Target, a SmpA/OmlA family protein from Alcaligenaceae: MTTQQSAGPGRPAWKLLWCLPALALAACAGINDIPPDAPVSEAMAVMGKPRLSCPLPDGGQRLVWSTQPTGQYAWRADTDASGRIVGRVIPVLTDEEFRTVQSGRWTRQDVRCAFGPPAESSEVGLPSVRQVVWSYRYRQNGVWNSLMHIYFGNDGEYVTRMHPGPDPMFDPDDNFFRMP

Starting design, a 67-residue minibinder: MREEYEDFIEYYREYYEKNKGRNLARAAARVKSFFKFYGFTVDELLEYVENPRLREFLREVREYARQ

Co-folded model of the target and the binder:
């Protein structure tokens, strides 16, 4: 009497073509496993299609994945012209990355390419001095539910100021908004 | 330059006053987190700030954020 103990791996696994929206947990768990200088296809296998891409001068691309407007995270990878990531995929909605913004020099496109689309876009001030404000939702220092407010001057072209503030969407009682 | 520090500190003092009644320790800790974005600790700010009312605010933040 012989017994078969093999339970071969089935092939009825549901096609992974639809893993993008429901399996965000897989993206978070796998991001740190993407090795430095990996082919961009490896990042896309983990994270799906980027929210946007921006051309780089050397023929590569800057890719951004984002959970905005309702999430608190975004990631960026730069590729070379051959489609290989230069360095690693990094989280970008952090105080360290926000400190790289240069008022008076960065344009709206520079900010969008660095961080992806904002969670909120608004206008403040009188029509003749109106400023566009982009607000990025993020988990500040791993502790605080915060918005980073980035202001653009007339015509909404150049960064004029930025500051963190509370995020009432996550902490409704933690509120404050006043133009500096 | 000192006046720029005071404007920035005054901005977060207003946040603190609005929110401290609900939860004093949390409001103080929040202010410390906002200062950290600018690269400052409360003790460092106390070395620069001479305005007595802002110094009182900073001392409150230092005291209540530690619980």
């Amino acid at each position: 009497m012989t017994t078969q103990q093999s339970a071969g791996p089935g092939r009825p696994a549901w096609k992974l073509l639809w893993c993008l929206p429901a399996l965000a947990l897989a993206a978070c768990a796998g991001i740190n496993d993407i090795p430095p200088d990996a082919p961009v296809s490896e990042a896309m296998a983990v994270m799906g299609k980027p929210r946007l891409s921006c051309p780089l001068p050397d023929g590569g691309q800057r890719l951004v994945w984002s959970t905005q407007p309702t999430g608190q995270y975004a990631w960026r990878a730069d590729t070379d012209a051959s489609g290989r990531i230069v360095g690693r995929v990094i989280p970008v909605l952090t105080d360290e990355e926000f400190r790289t913004v240069q008022s008076g020099r960065w344009t709206r496109q520079d900010v969008r390419c660095a961080f992806g689309p904002p969670a909120e876009s608004s206008e403040v001030g009188l029509p003749s001095v109106r400023q566009v404000v982009w607000s990025y939702r993020y988990r500040q220092n791993g502790v605080w539910n915060s918005l980073m407010h980035i202001y653009f001057g007339n015509d909404g072209e150049y960064v004029t100021r930025m500051h963190p503030g509370p995020d009432p969407m996550f902490d409704p009682d933690d509120n404050f908004f006043r133009m500096p | 330059m000192r006046e720029e520090y005071e404007d920035f500190i005054e901005y977060y003092r207003e946040y603190y006053e609005k929110n401290k009644g609900r939860n004093l320790a949390r409001a103080a800790a929040r202010v410390k987190s906002f200062f950290k974005f600018y690269g400052f600790t409360v003790d460092e700010l106390l070395e620069y700030v001479e305005n007595p009312r802002l110094r009182e605010f900073l001392r409150e933040v230092r005291e209540y954020a530690r619980q």

The site has three parts: a strand surface carrying W144, S146, M148 and P164 to P166; a loop from D171 to P180, mixing aspartates with phenylalanines; and a helical edge with D95, F98 and R99. The binder faces it with helices 1 and 2. Residues mentioned here belong to the binder up to number 67 and to the target above that. The structures and binding effects, however plausible, are predictions rather than measurements.

## Round 1: R22N and R30E

Binder R22 hydrogen-bonds to the backbone of target D173. R30 lies against W144, hydrogen-bonds to S146 and the N145 backbone, and forms a salt bridge with D174. With R22N and R30E, predicted affinity falls sharply.

The variant has no reliable placement. Both mutations remove positive charge beside an acidic loop, and the glutamate probably repels D174 as well. The starting design remains the parent sequence.

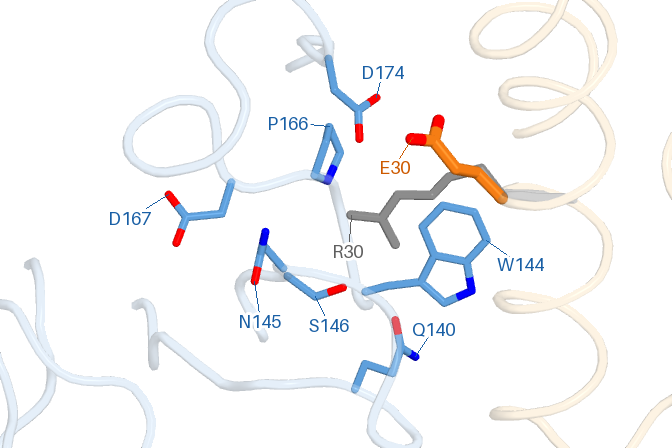
R30E overlaid on the parent pose near W144, S146 and D174, with the old side chain gray, the new one orange and target residues blue. Dashes in these pictures mark polar contacts in a single prediction; the text follows the consensus of the predictions, so the two can differ.

## Round 2: Y12H and N19R

Both sites in helix 1 hydrogen-bond to target backbone, Y12 at P164 and N19 at N175. After Y12H and N19R, modelled binding deteriorates badly against the parent sequence.

No convincing complex emerges. Histidine may be too short to reach P164, or arginine too large to sit against the loop.

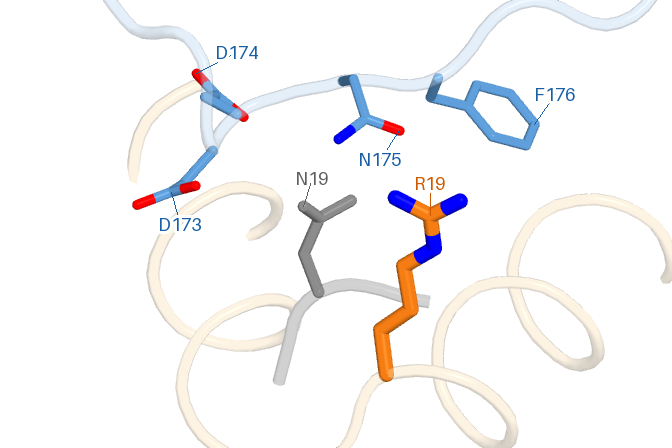
N19R overlaid on the parent pose beside target D173 to F176.

## Round 3: Y15T and K36Y

Y15 rests against target P166, D174 and F176 and hydrogen-bonds to D174, while K36 bonds to R99 through its own backbone. With Y15T and K36Y, the binder appears in the model to bind far less tightly.

Its position is uncertain. A backbone bond need not depend on the side chain, so I suspect the lost ring at 15 more, though the pair cannot be separated.

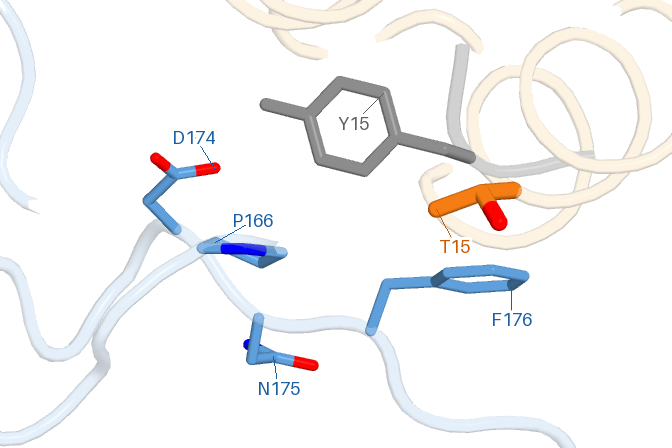
Y15T overlaid on the parent pose near target P166, D174 and F176.

## Round 4: R22L and F37Y

Take R22L and F37Y. R22 contacts target D173, and F37 nestles among D95, F98, R99, M148 and P164. The pair is predicted to hurt binding severely.

The model cannot place this variant with confidence. Leucine has no side-chain hydrogen bond to offer the loop, and the added hydroxyl at 37 may be awkward to bury.

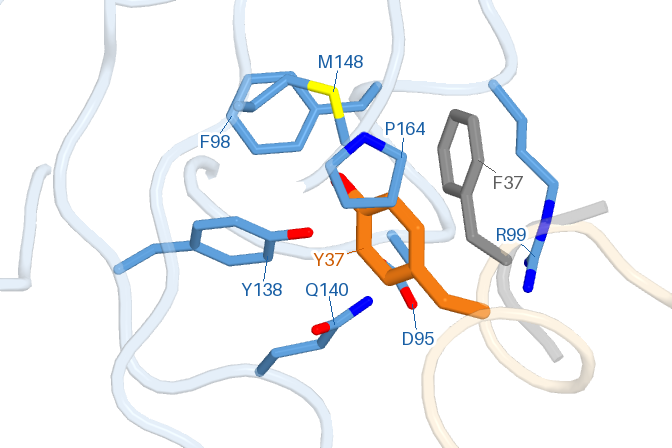
F37Y overlaid on the parent pose among target D95, F98, R99, M148 and P164.

## Round 5: Y15K and R30F

Y15 and R30 both bond to target D174, one from each helix. The Y15K and R30F variant is computed to engage the target much less strongly than the parent sequence.

It also binds in a different pose. K15 forms salt bridges with D171 and D173 and touches P172, while F30 meets F176 and M179. These chemically sensible pairings apparently cannot replace the original arrangement around D174.

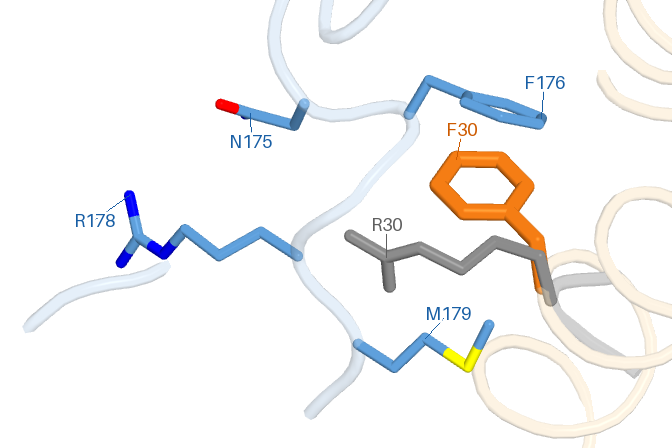
R30F near target F176 and M179, with the old binder overlaid on the new pose.

## Round 6: Y15W and R26F

Y15 spans target P166, D174 and F176; R26 leans on W144 and pairs with D171 and D174. With Y15W and R26F, the predicted grip is far worse.

W15 keeps only P166, and F26 only W144. R30 picks up P166, but N19 and R22 let go of the loop. The new rings seem to preserve hydrophobic contact while sacrificing the polar bonds that hold the aspartates.

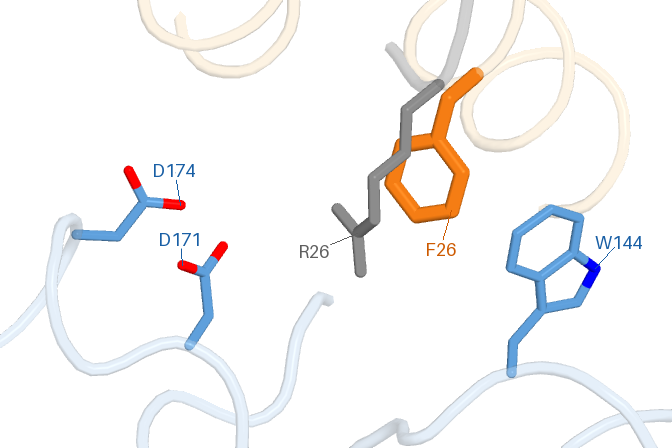
R26F beside target W144, D171 and D174.

## Round 7: Y11V and K18N

Y11 touches target H163, F176, R178 and P180 and bonds to the R178 backbone; K18 rests on N175. Given Y11V and K18N, affinity is expected to stay about where it is.

V11 retains only F176, and N18 meets F177. Despite its broad footprint, Y11 may contribute little here, unless N18 compensates. The parent sequence is unchanged.

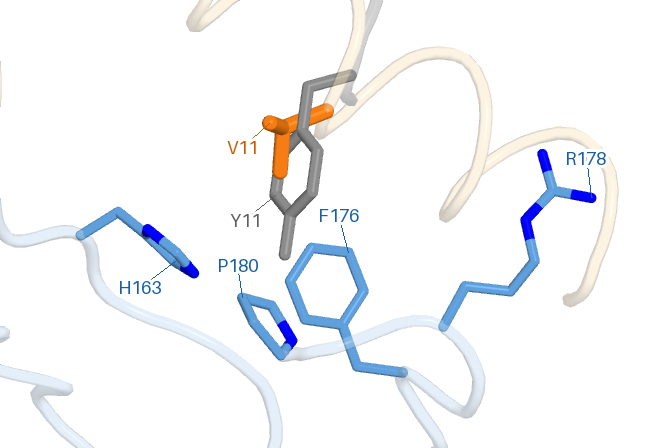
Y11V near target H163, F176, R178 and P180.

## Round 8: E14N and R30G

E14 touches target F176 and forms a salt bridge with R178, while R30 links W144, N145 and S146 to D174. For E14N with R30G, computed binding deteriorates steeply.

No dependable pose is found. Each mutation removes a salt bridge partner, and glycine may also destabilize helix 2.

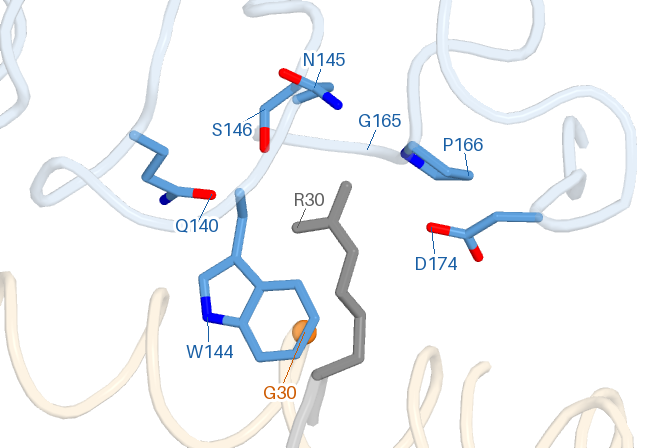
R30G overlaid on the parent pose near target W144, S146 and D174.

## Round 9: E6L and N19A

E6 has no lasting contact with the target, and N19 bonds to the N175 backbone. With E6L and N19A, the binder is predicted to bind more tightly.

L6 also stays clear of the target, while A19 sits against F176. Y11 and Y15 gain F177, and R22 bonds to the P172 backbone, although R22 loses its packing with D173 and R26 with W144. A small side chain at 19 may let the loop's phenylalanines settle onto helix 1, but L6 could contribute indirectly. Both mutations enter the parent sequence.

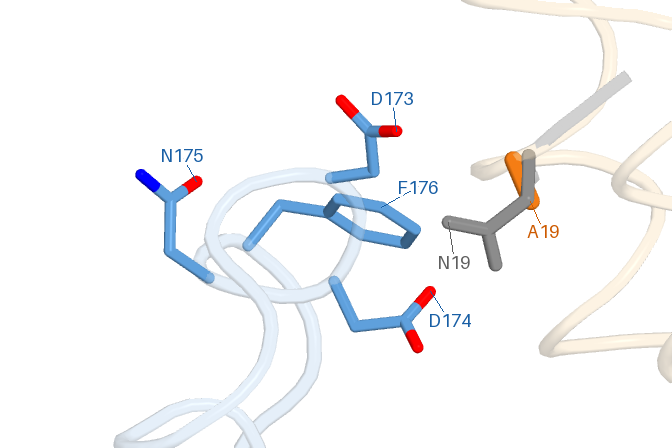
N19A beside target D173 to F176.

## Round 10: A29I and S33D

Consider A29I and S33D, a turn apart on helix 2, where both old residues touch target W144. Together they help predicted binding.

I29 lies against W144, and D33 both touches it and hydrogen-bonds to it. R26 regains W144, and Y11 reaches G165. Isoleucine offers the indole more nonpolar surface, and aspartate can accept a bond from its NH, so either could explain the gain. Both are carried forward in the new parent sequence.

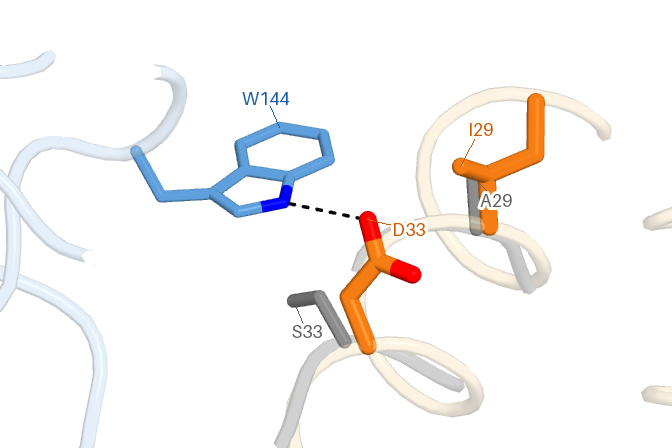
A29I and S33D beside target W144.

## Round 11: F8Y and K18R

F8 makes no persistent target contact, and K18 now rests on F176. The F8Y and K18R variant engages the target about as strongly as the parent sequence in the model.

Y8 lies along R161 to H163 and bonds to the M162 backbone, R18 touches F176 and F177, and F37 gains F98. The contacts do not explain why this brings no benefit. Neither mutation is kept.

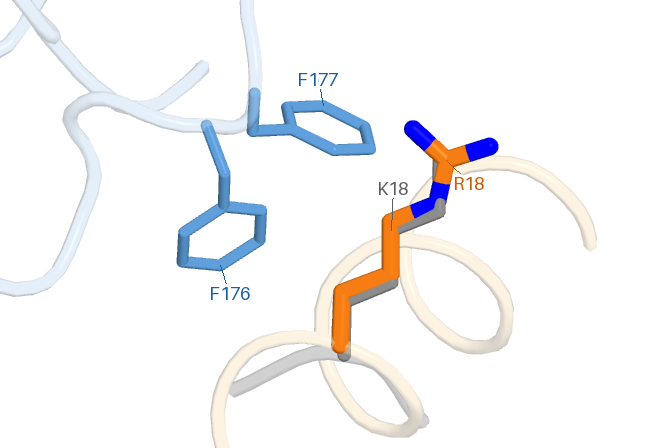
K18R beside target F176 and F177.

## Round 12: K18R and A27V

K18 contacts target F176, whereas A27 has no stable partner on the target. With K18R and A27V, the modelled grip is worse.

R18 keeps F176, and V27 remains out of contact. Helix 2 gains contacts with P166, Q140 and F98, but helix 1 loses its Y15–D174 and R22–P172 bonds and the A19–F176 contact. Since R18 was tolerated alongside Y8, valine is the likelier cause, perhaps by shifting the helices against each other.

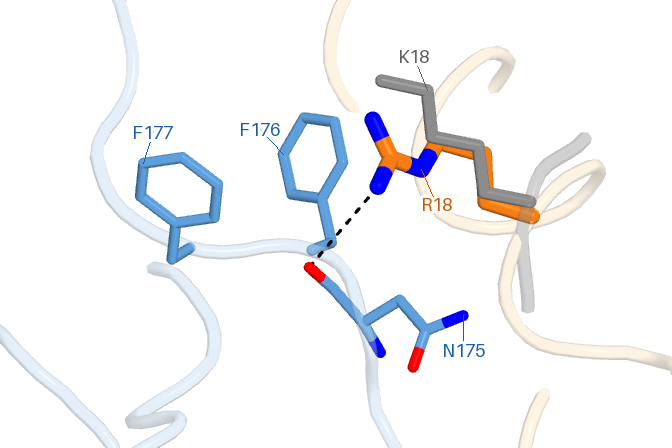
K18R near target N175, F176 and F177.

## Round 13: R30H and Y38L

R30 ties target W144, N145 and S146 to D174, and Y38 covers P164. With R30H and Y38L, affinity is expected to decrease.

H30 keeps W144 and the S146 bond but loses N145 and D174, and L38 moves to H163. Y15 loses F176 and its D174 bond, and Y11 its bond to M179. New contacts from F8 and an R22–D171 salt bridge do not make up for this. Histidine, shorter and mostly neutral, probably replaces only part of what arginine does.

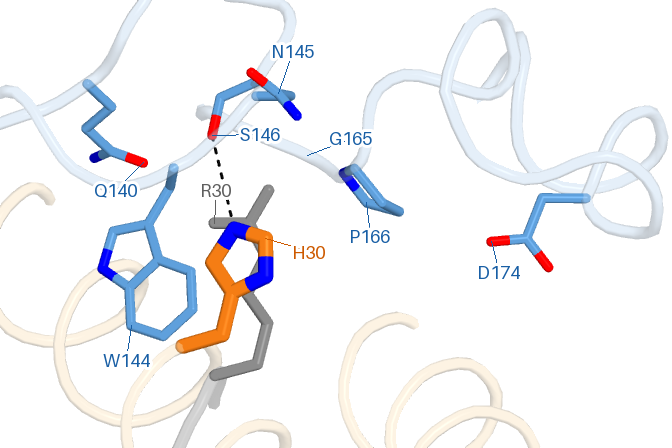
R30H near target W144, N145, S146 and D174.

## Round 14: R30H and F40Y

R30 bridges the target's strand surface and D174, while F40, in a binder loop, has no regular target contact. For R30H with F40Y, predicted binding falls far below that of the parent sequence.

There is no trustworthy pose. H30 fared less badly alongside L38, so the partner mutation seems to matter; Y40 might disturb the binder's own packing.

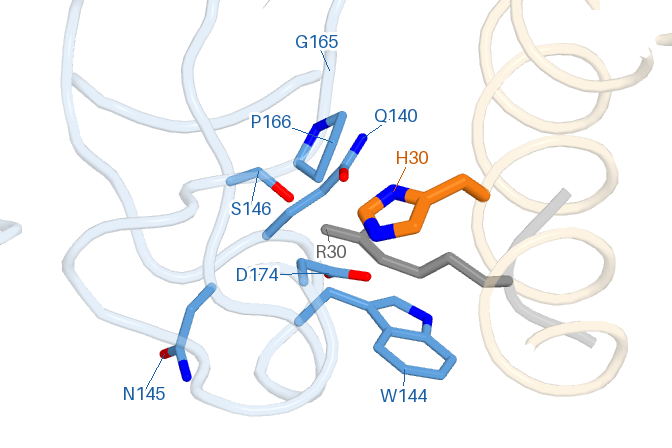
R30H overlaid on the parent pose near target W144, S146 and D174.

## Round 15: R22M and F34L

R22 now hydrogen-bonds to target N175 and the P172 backbone, and F34 lies across P164, G165 and P166. With R22M and F34L, the binder appears much weaker in the prediction.

M22 touches F176 instead, and L34 reaches only P164. The R26–D173 and R30–D174 salt bridges disappear too. Methionine likely releases the loop, while leucine covers the flat proline-glycine stretch less well than a ring.

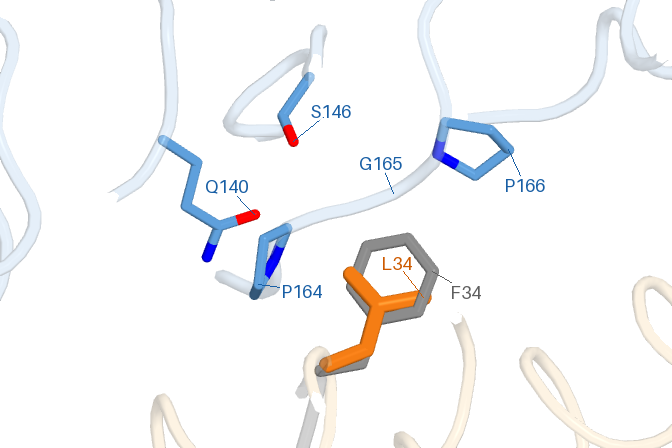
F34L near target P164, G165 and P166.

## Round 16: E14Y and A19D

Now take E14Y and A19D. E14 only grazes target F177 and M179, and A19 sits against F176. The computed cost to binding is large.

The variant finds no well-defined position. Aspartate would put a charge against a phenylalanine, close to an already acidic loop, though the bulky Y14 may share the blame.

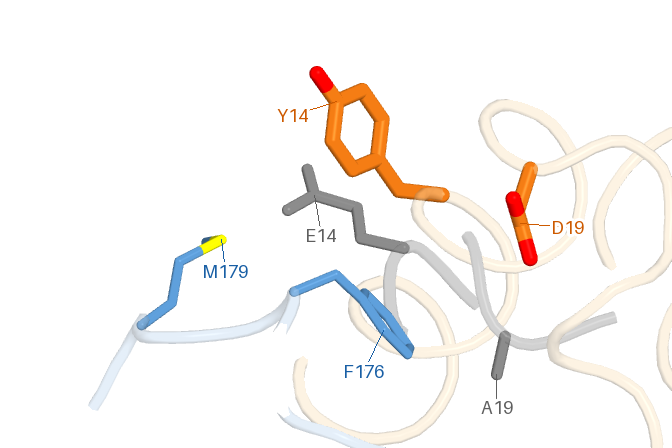
E14Y and A19D overlaid on the parent pose near target F176 and M179.

## Round 17: Y15R and R30V

Y15 contacts target P166, F176 and F177, and like R30 it bonds to D174. The Y15R and R30V variant is predicted to engage the target far less strongly than the parent sequence.

Its placement is unresolved. Valine cannot make the polar bonds of R30, and an arginine at 15 evidently does not compensate, perhaps because that spot needs a ring.

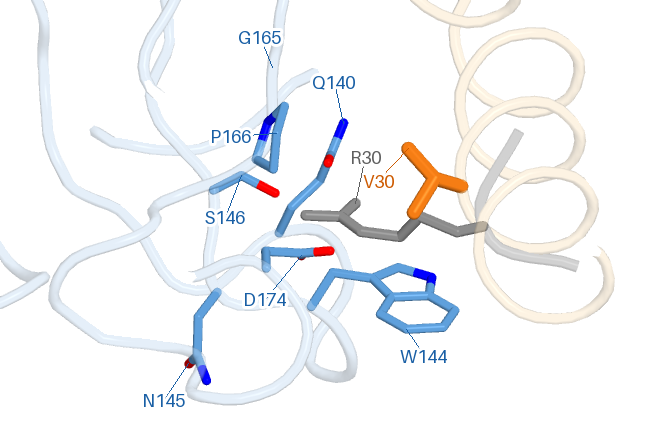
R30V overlaid on the parent pose near target W144, S146 and D174.

## Round 18: Y12S and R26M

Y12 bonds to the backbone of target P164, and R26 touches W144 while pairing with D171, D173 and D174. With Y12S and R26M, the modelled grip is much worse.

S12 falls out of contact, and M26 keeps only W144. F8 gains H163, but Y15 slips from D174 and F176, and Y11 loses its M179 bond. As with F26, nonpolar contact at this position seems a poor substitute for charge, and serine is probably too short to reach P164.

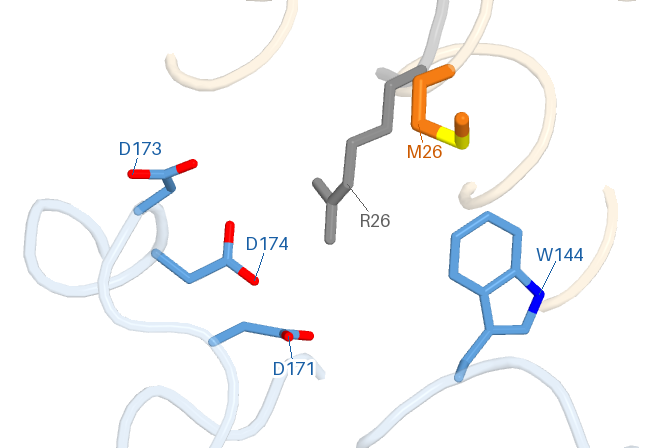
R26M beside target W144, D171, D173 and D174.

## What this target wants

The best design comes from round 10 and carries E6L, N19A, A29I and S33D. It has a confidently modelled interface and is predicted to bind better than the start.

Final sequence: MREEYLDFIEYYREYYEKAKGRNLARAAIRVKDFFKFYGFTVDELLEYVENPRLREFLREVREYARQ

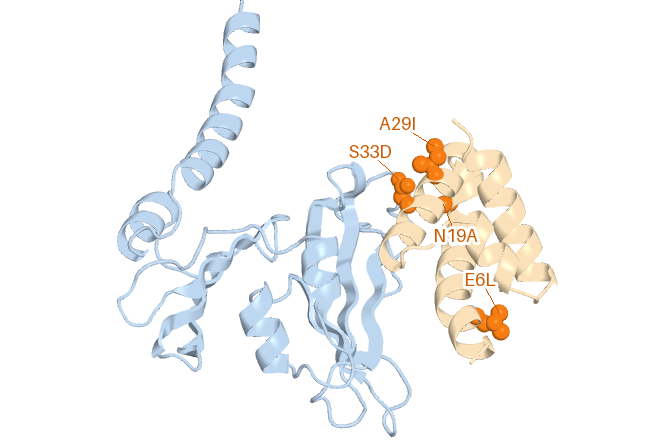
The final complex, target pale blue and binder pale orange, with side chains that differ from the start as orange spheres.

Because mutations always came in pairs, the role of any one position is an inference. The predictions favor arginines at binder positions 22, 26 and 30, facing the target's acidic loop, with R30 also bonding to N145 and S146. They favor tyrosine at 15, which offers both a ring for P166, F176 and F177 and a hydroxyl for D174, and at 12, to reach the P164 backbone. The aromatics F34, F37 and Y38 appear worth keeping over P164 and its surroundings.

The predicted gains come with a small nonpolar residue at 19 against F176, introduced alongside L6, and with a larger aliphatic residue at 29 and a hydrogen-bond acceptor at 33 around W144. Positions 8, 11 and 18 look more forgiving, and extra contacts there need not help. The predictions argue against removing the arginines, replacing Y15 even with tryptophan, putting charge at 19, or assuming that positions off the interface, such as 27 and 40, are free to change.